User: How can a small protein grip a site that mixes exposed strand backbone, aromatic side chains and charges of both signs? The target is a cystatin domain-containing protein, and the binder is a 68-residue minibinder.

Target sequence: VHGPTTEMMCGASPAKQLTMAEIQAIADKVKSPLEEKENKKFPVFNAVEFKSQGVAGRTFFIKVQMDDDFVHIQVFESLPQENKPVALTSYQIRKGRQDEVTCF

Starting binder: QRLRSSQLVFVPEGEDVEVTDENREEVLRRLRRLAETTGGEDGRMYRAMYENFRRSYEEWLRRRRAAQ

The two are predicted to dock like this:
Amino acid sequence: VHGPTTEMMCGASPAKQLTMAEIQAIADKVKSPLEEKENKKFPVFNAVEFKSQGVAGRTFFIKVQMDDDFVHIQVFESLPQENKPVALTSYQIRKGRQDEVTCF
Amino acid sequence: QRLRSSQLVFVPEGEDVEVTDENREEVLRRLRRLAETTGGEDGRMYRAMYENFRRSYEEWLRRRRAAQ
Repeated sequence: VHGPTTEMMCGASPAKQLTMAEIQAIADKVKSPLEEKENKKFPVFNAVEFKSQGVAGRTFFIKVQMDDDFVHIQVFESLPQENKPVALTSYQIRKGRQDEVTCF
Repeated sequence: QRLRSSQLVFVPEGEDVEVTDENREEVLRRLRRLAETTGGEDGRMYRAMYENFRRSYEEWLRRRRAAQ
């Protein structure tokens, strides 16, 4: 069982059409869910890097700077006509400044 | 000193799953089942999660073999 034709470029092309303000807005929508899961608050939560891919919708992989370290978040956005809120689907904690975000 | 990074995957029937080298195959199987058995908008979300995790799993396997 493979996904042979969608070995993704995970990458730059769709992301070129989004502004950092739009990416920050996406990160902000999942900040509270992340705070709940980690049981702490994030007074600094700045998106600094992202990638995206389109499989069954659109998934954003966002590198977020916090006070002490970085978190990489995976956020799923449904197709526009579905009008559903974005969902935090996965994340990686304790990331460093030199860790590039990937399509994890 | 820096603690190792860790990854968590949200699964709706229970608690979040911390991904380890030992449970990667089980996480992949759970995501595949969710993708195969969930319809509609949630099904599309699980299919995307599955495809991303599968690609990461295959890359992890390649790296492990290269380190032999």

Advisor: It has to replace water at the polar groups while covering the nonpolar ones. All structures here are computed, and each swap's effect is inferred from them rather than measured.

At the start, the binder's first strand pairs with a target strand: Ser6, Leu8 and Phe10 make backbone hydrogen bonds to target Ile93, Tyr91 and Thr89. The binder's second helix covers target Phe76 and Thr89. Binder Asp16, Asp42 and Arg44 form salt bridges with target Lys37, Lys84 and Glu82, respectively.

User: Is Ser5Ile a neutral swap as far as binding goes?

Advisor: No, it's predicted to be highly detrimental. Ser5, in a binder loop, only grazes target Ile93, Arg94 and Lys95, yet with isoleucine the binder cannot be placed reliably. Such light contacts don't explain the loss. The starting design remains the running best.

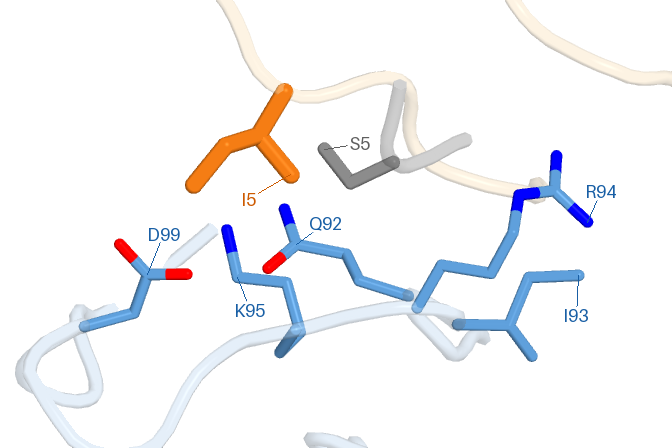
Ser5Ile overlaid on the earlier pose near target Ile93, Arg94 and Lys95, with the old side chain gray, the new one orange and target residues blue. Here and below, any dashes link polar atoms that lie close in one sampled model; the description keeps to bonds found in a majority of the models.

User: For Arg44His, which way does binding move?

Advisor: Neither way appreciably, as modelled. On the binder's second helix, arginine rests against target Ala56 and pairs with Glu82. Histidine keeps the first contact and gives up the salt bridge, which suggests that this charge pair is dispensable. Arg44 stays.

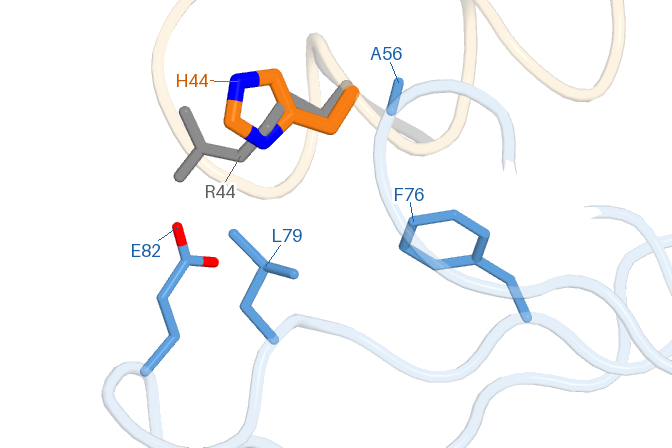
Arg44His with target Ala56, Phe76, Leu79 and Glu82.

User: Characterise the binding outcome of Val9Glu.

Advisor: Severely impaired binding is predicted. Val9 has only glancing contact with target Thr89 and Ser90, but the glutamate design finds no dependable pose. Valine favors strand geometry, so it may support the binder's pairing strand, and it is retained.

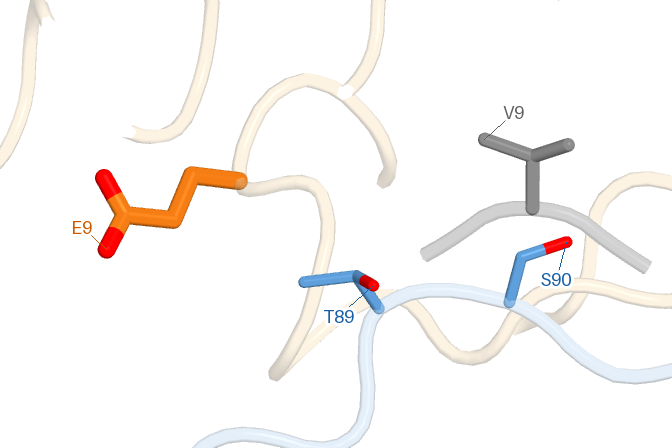
Val9Glu overlaid on the earlier pose beside target Thr89 and Ser90.

User: Say we put Leu8Arg into the binder. Gain, loss, or no real change?

Advisor: A predicted gain, making this the running best. Like leucine, arginine lies against target Tyr91 and keeps the backbone hydrogen bonds to Ser90 and Tyr91. Elsewhere, binder Glu41 gains a hydrogen bond to target Ser78. Arginine's long stem can plausibly stand in for leucine, but the unchanged local contacts leave the gain unexplained.

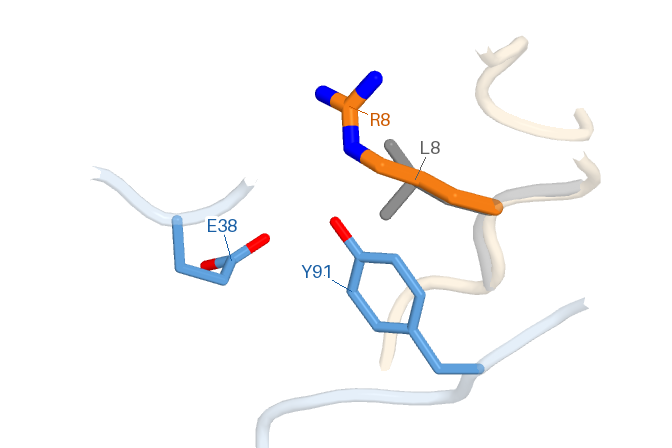
Leu8Arg with target Glu38 and Tyr91.

User: If I introduce Ser6Val and Met45Ser together, what happens?

Advisor: Predicted binding decreases, so neither is kept. On the binder's strand, valine preserves serine's backbone pairing and packing with target Ile93. On the helix, Ser45 still touches target Phe76 but no longer reaches Thr89. Binder Gln7 also loses its hydrogen bond to target Ser90, and binder Asp16 its packing against target Lys37. Shortening Met45 is a plausible cause, though the swaps aren't separated.

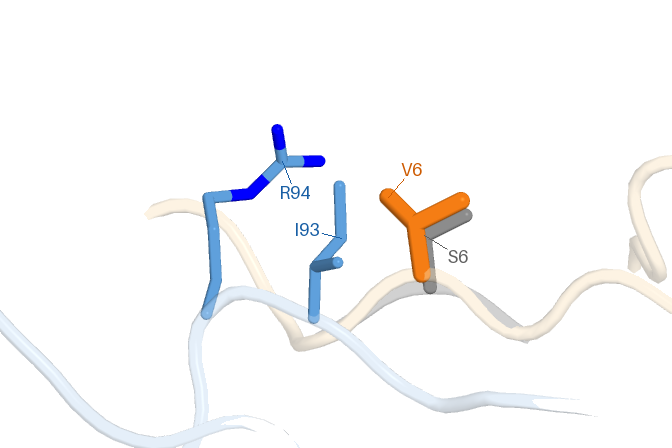
Ser6Val with target Ile93 and Arg94.

User: With Arg8 in place, is Val9Glu neutral?

Advisor: No, it's again strongly detrimental in the prediction. Valine's faint contact with target Thr89 and Ser90 gives way to a complex with no trustworthy arrangement. A positive neighbor on the binder's strand apparently doesn't compensate, and Val9 stays.

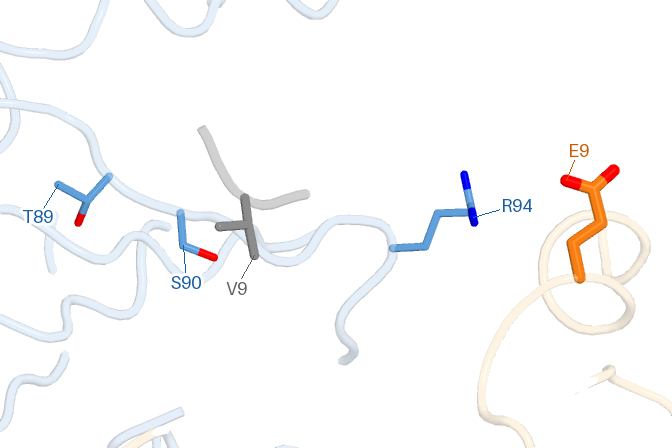
Val9Glu overlaid on the earlier pose near target Thr89, Ser90 and Arg94.

User: In which direction does Glu51Leu shift binding?

Advisor: No real shift is expected. Glu51, on the binder's second helix, has no steady partner, whereas leucine meets the nonpolar target Met8. Binder Asn52 gains contact with target Phe61, and binder Arg55 bonds to the backbone of target Cys103, while binder Glu41 loses its bond to target Ser78. The added contacts bring no clear advantage, so the swap is dropped.

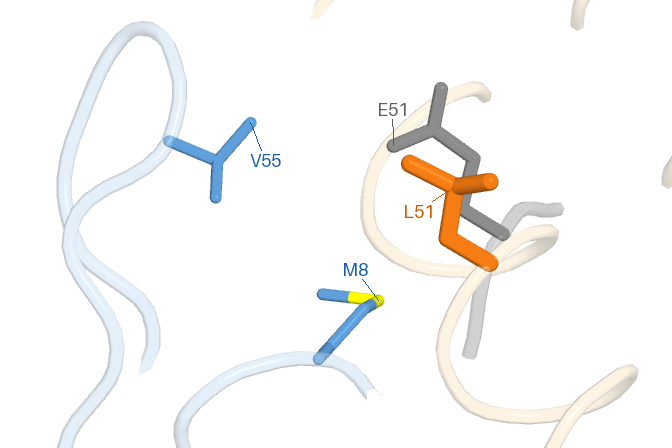
Glu51Leu with target Met8 and Val55.

User: How would you characterise Ser5Trp?

Advisor: Essentially unchanged binding, as computed, so Ser5 stays. Tryptophan settles against target Gln92 and Lys95, where serine hardly reaches, while binder Leu3 loses contact with target Arg94. Since this loop accepts a large ring, isoleucine's problem may be its branching near the backbone.

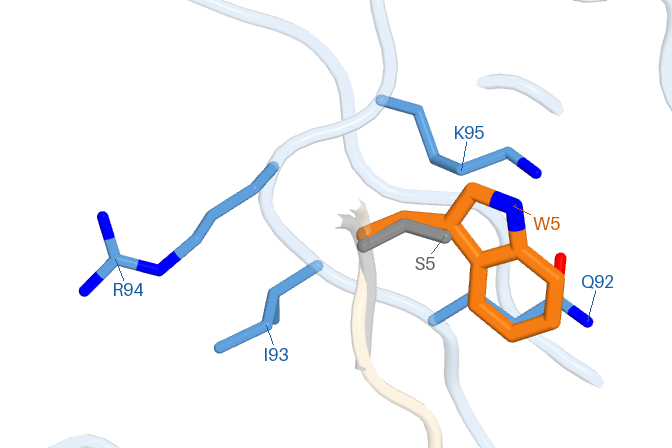
Ser5Trp with target Gln92, Ile93, Arg94 and Lys95.

User: Suppose we make Met45Glu. Gain, loss, or neither?

Advisor: A predicted loss, and Met45 stays. Glutamate reaches target Phe76 and Thr89 as methionine does, but a carboxylate against an aromatic patch probably pays a price for shedding water. Binder Leu3 also loses target Arg94 and binder Glu41 loses target Ser78, although binder Asn52 gains contact with target Phe61.

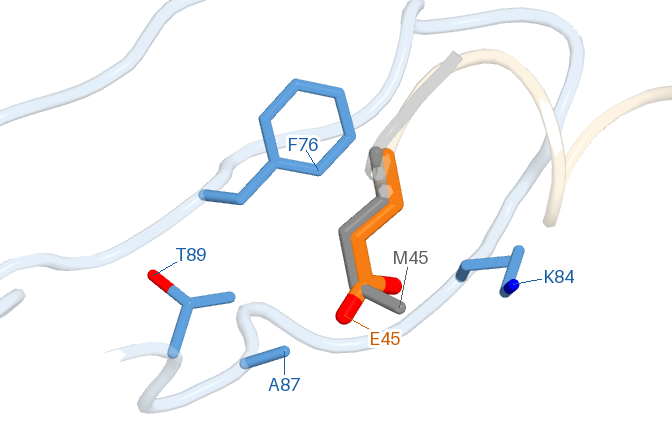
Met45Glu with target Phe76, Lys84, Ala87 and Thr89.

User: What happens to binding if I introduce Phe10Ile?

Advisor: Predicted binding increases, and Ile10 joins Arg8 in the running best. Both phenylalanine and isoleucine nestle among target Lys37, Leu88, Thr89 and Tyr91, with backbone pairing to Thr89. Binder Asn52 picks up target Phe61, while binder Glu41 loses its bond to target Ser78. With the same local partners, the benefit may come from isoleucine's shape or its preference for strands.

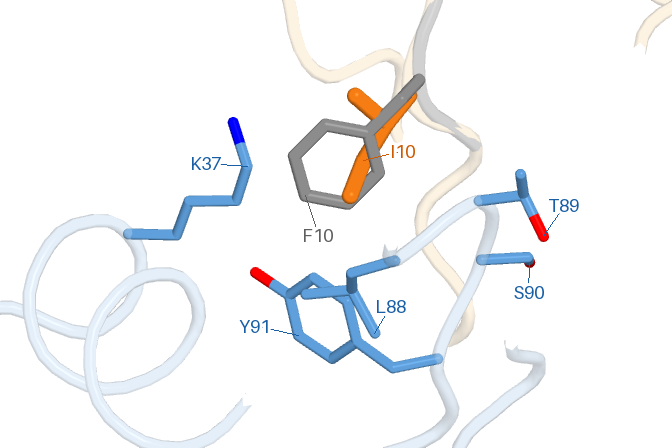
Phe10Ile with target Lys37, Leu88, Thr89 and Tyr91.

User: Is the pair Ser6Trp and Asp16Trp neutral?

Advisor: No, it's modelled as detrimental, and neither is carried forward. Binder Trp6 touches target Ile93 but loses serine's backbone pairing. Trp16, on the binder's second strand, trades the salt bridge with target Lys37 for packing across Lys37 and Leu88 through Tyr91.

Binder Arg8 gains bonds to target Glu38 and Tyr91, but binder Ile10 loses target Lys37 and Leu88, and binder Arg4 its backbone bond to target Arg94. The rings may displace useful contacts, though neither can be blamed alone.

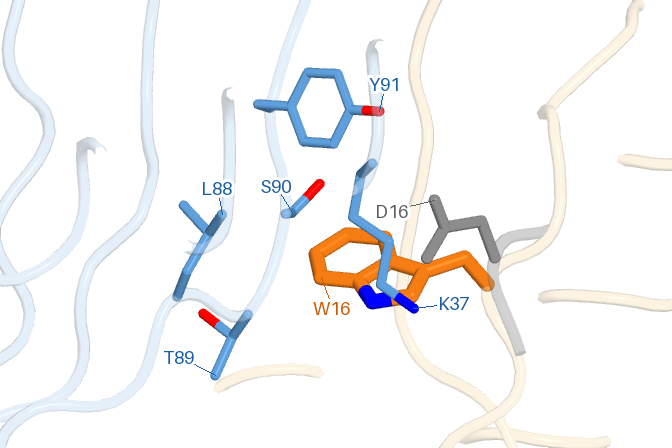
Asp16Trp with target Lys37 and Leu88 through Tyr91.

User: For Ser56Arg, does binding go up or down?

Advisor: It holds about level in the prediction. Ser56, on the binder's second helix, skims target Cys103 and Phe104; arginine bonds to the former's backbone and leans on the latter. Binder Glu41 gains contacts with target Phe76 and Ser78, while binder Leu3 and Asn52 lose target Arg94 and Phe61. These changes may cancel, and Ser56 stays.

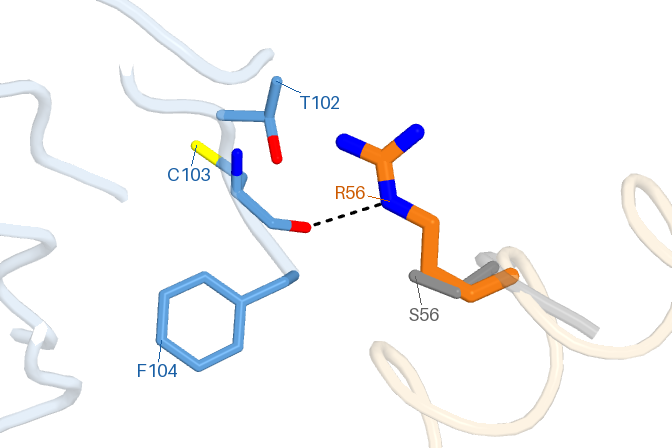
Ser56Arg with target Thr102, Cys103 and Phe104.

User: Characterise the outcome of Asp16Val with Glu41Ala.

Advisor: Improved binding is predicted, and both enter the running best. Binder Val16 keeps aspartate's packing against target Lys37 without the salt bridge. Binder Ala41 still touches target Glu82 and Lys84, but no longer holds a negative charge beside Glu82. Relieving that repulsion may help, though the credit can't be divided.

Binder Ser5 also bonds to the backbone of target Ile93, and binder Arg8 pairs with target Glu38 while nearing the like-charged target Arg94. Binder Asn52 loses target Phe61.

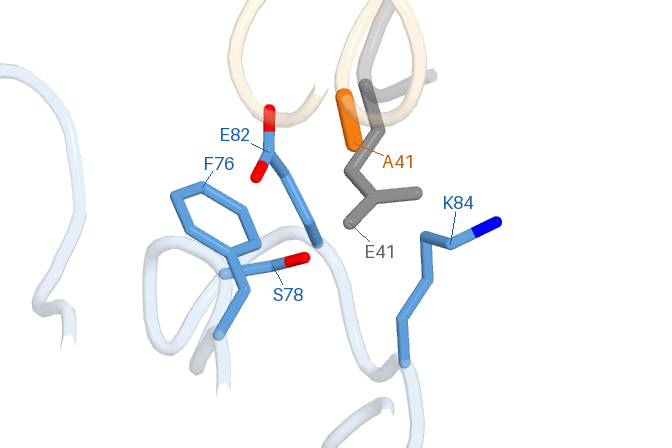
Glu41Ala with target Phe76, Ser78, Glu82 and Lys84.

User: Say we add Gly14Asn. Gain, loss, or no real change?

Advisor: No real change is computed. On the binder's second strand, either residue only brushes target Lys37, so the added amide seems to find little to do. Gly14 stays.

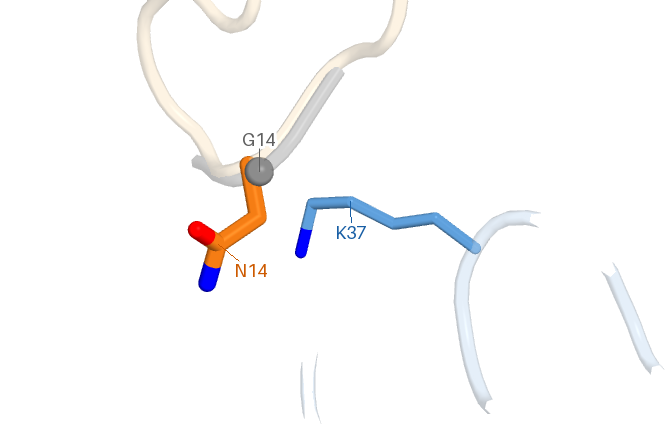
Gly14Asn with target Lys37.

User: If I combine Val9Arg and Ile10Met, what happens?

Advisor: Predicted binding falls sharply, and both are dropped. Binder Val9 lightly touches target Thr89 and Ser90, and binder Ile10 is seated against target Lys37, Leu88, Thr89 and Tyr91. Their replacements yield no reliable pose to inspect. Removing two adjacent beta-branched residues may unsettle the pairing strand.

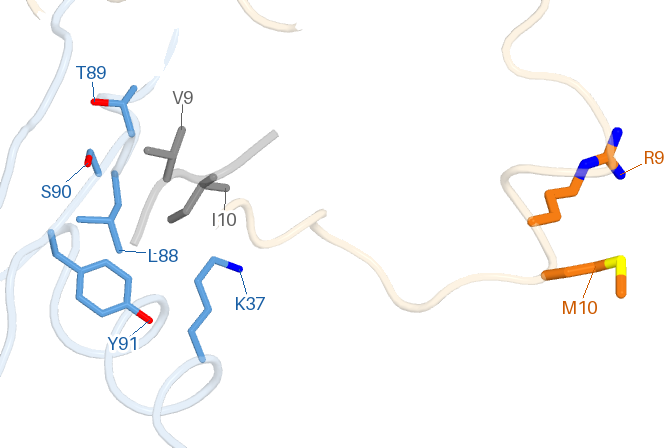
Val9Arg and Ile10Met overlaid on the earlier pose near target Lys37 and Leu88 through Tyr91.

User: Is Gln7Thr with Met45Tyr neutral?

Advisor: No, it's predicted to be very detrimental, so the running best stands. Binder Thr7 keeps glutamine's contacts with target Gln92 but loses the hydrogen bond to Ser90 and the packing against Phe104. Binder Tyr45 adds target Ala87 to Phe76 and Thr89, while binder Ser5 loses its bond to target Ile93. Shorter reach at 7, extra bulk at 45, or both could be responsible.

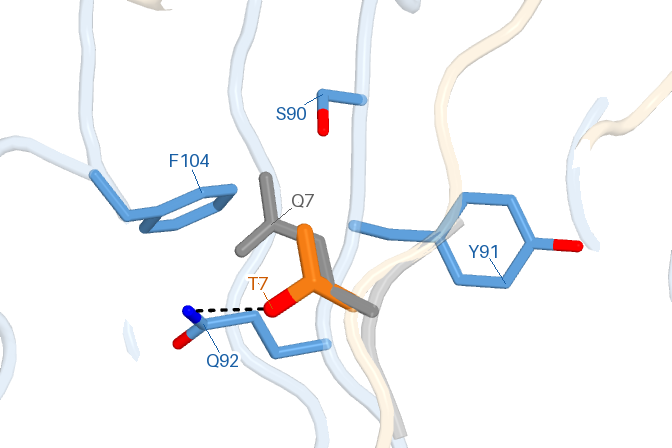
Gln7Thr with target Ser90, Tyr91, Gln92 and Phe104.

User: Which design comes out best overall?

Advisor: The one carrying Leu8Arg, Phe10Ile, Asp16Val and Glu41Ala. Its interface is confidently modelled, and its predicted binding is far better than the starting design's.

Final binder: QRLRSSQRVIVPEGEVVEVTDENREEVLRRLRRLAETTGGADGRMYRAMYENFRRSYEEWLRRRRAAQ

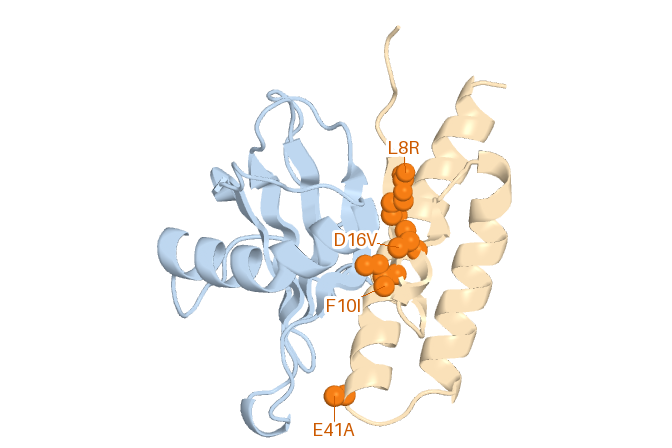
The whole final complex, with the target pale blue, the binder pale orange and side chains that differ from the start as orange spheres.

User: What does this target want from a binder?

Advisor: The predictions favor a strand paired through binder positions 6, 8 and 10 with target Ile93, Tyr91 and Thr89. Along it they favor serine at 6, glutamine's polar reach at 7, arginine at 8, and beta-branched valine and isoleucine at 9 and 10. On the helix, they favor flexible, nonpolar methionine at 45 over target Phe76 and Thr89. As a pair, valine at 16 and alanine at 41 are preferred to acids beside target Lys37 and Glu82.

They disfavor glutamate at binder positions 9 and 45, isoleucine at 5, and the paired tryptophans at 6 and 16. Extra contacts from positions 5, 51 and 56 bring no clear predicted benefit, so preserving the strand pairing and the helix's nonpolar packing comes first.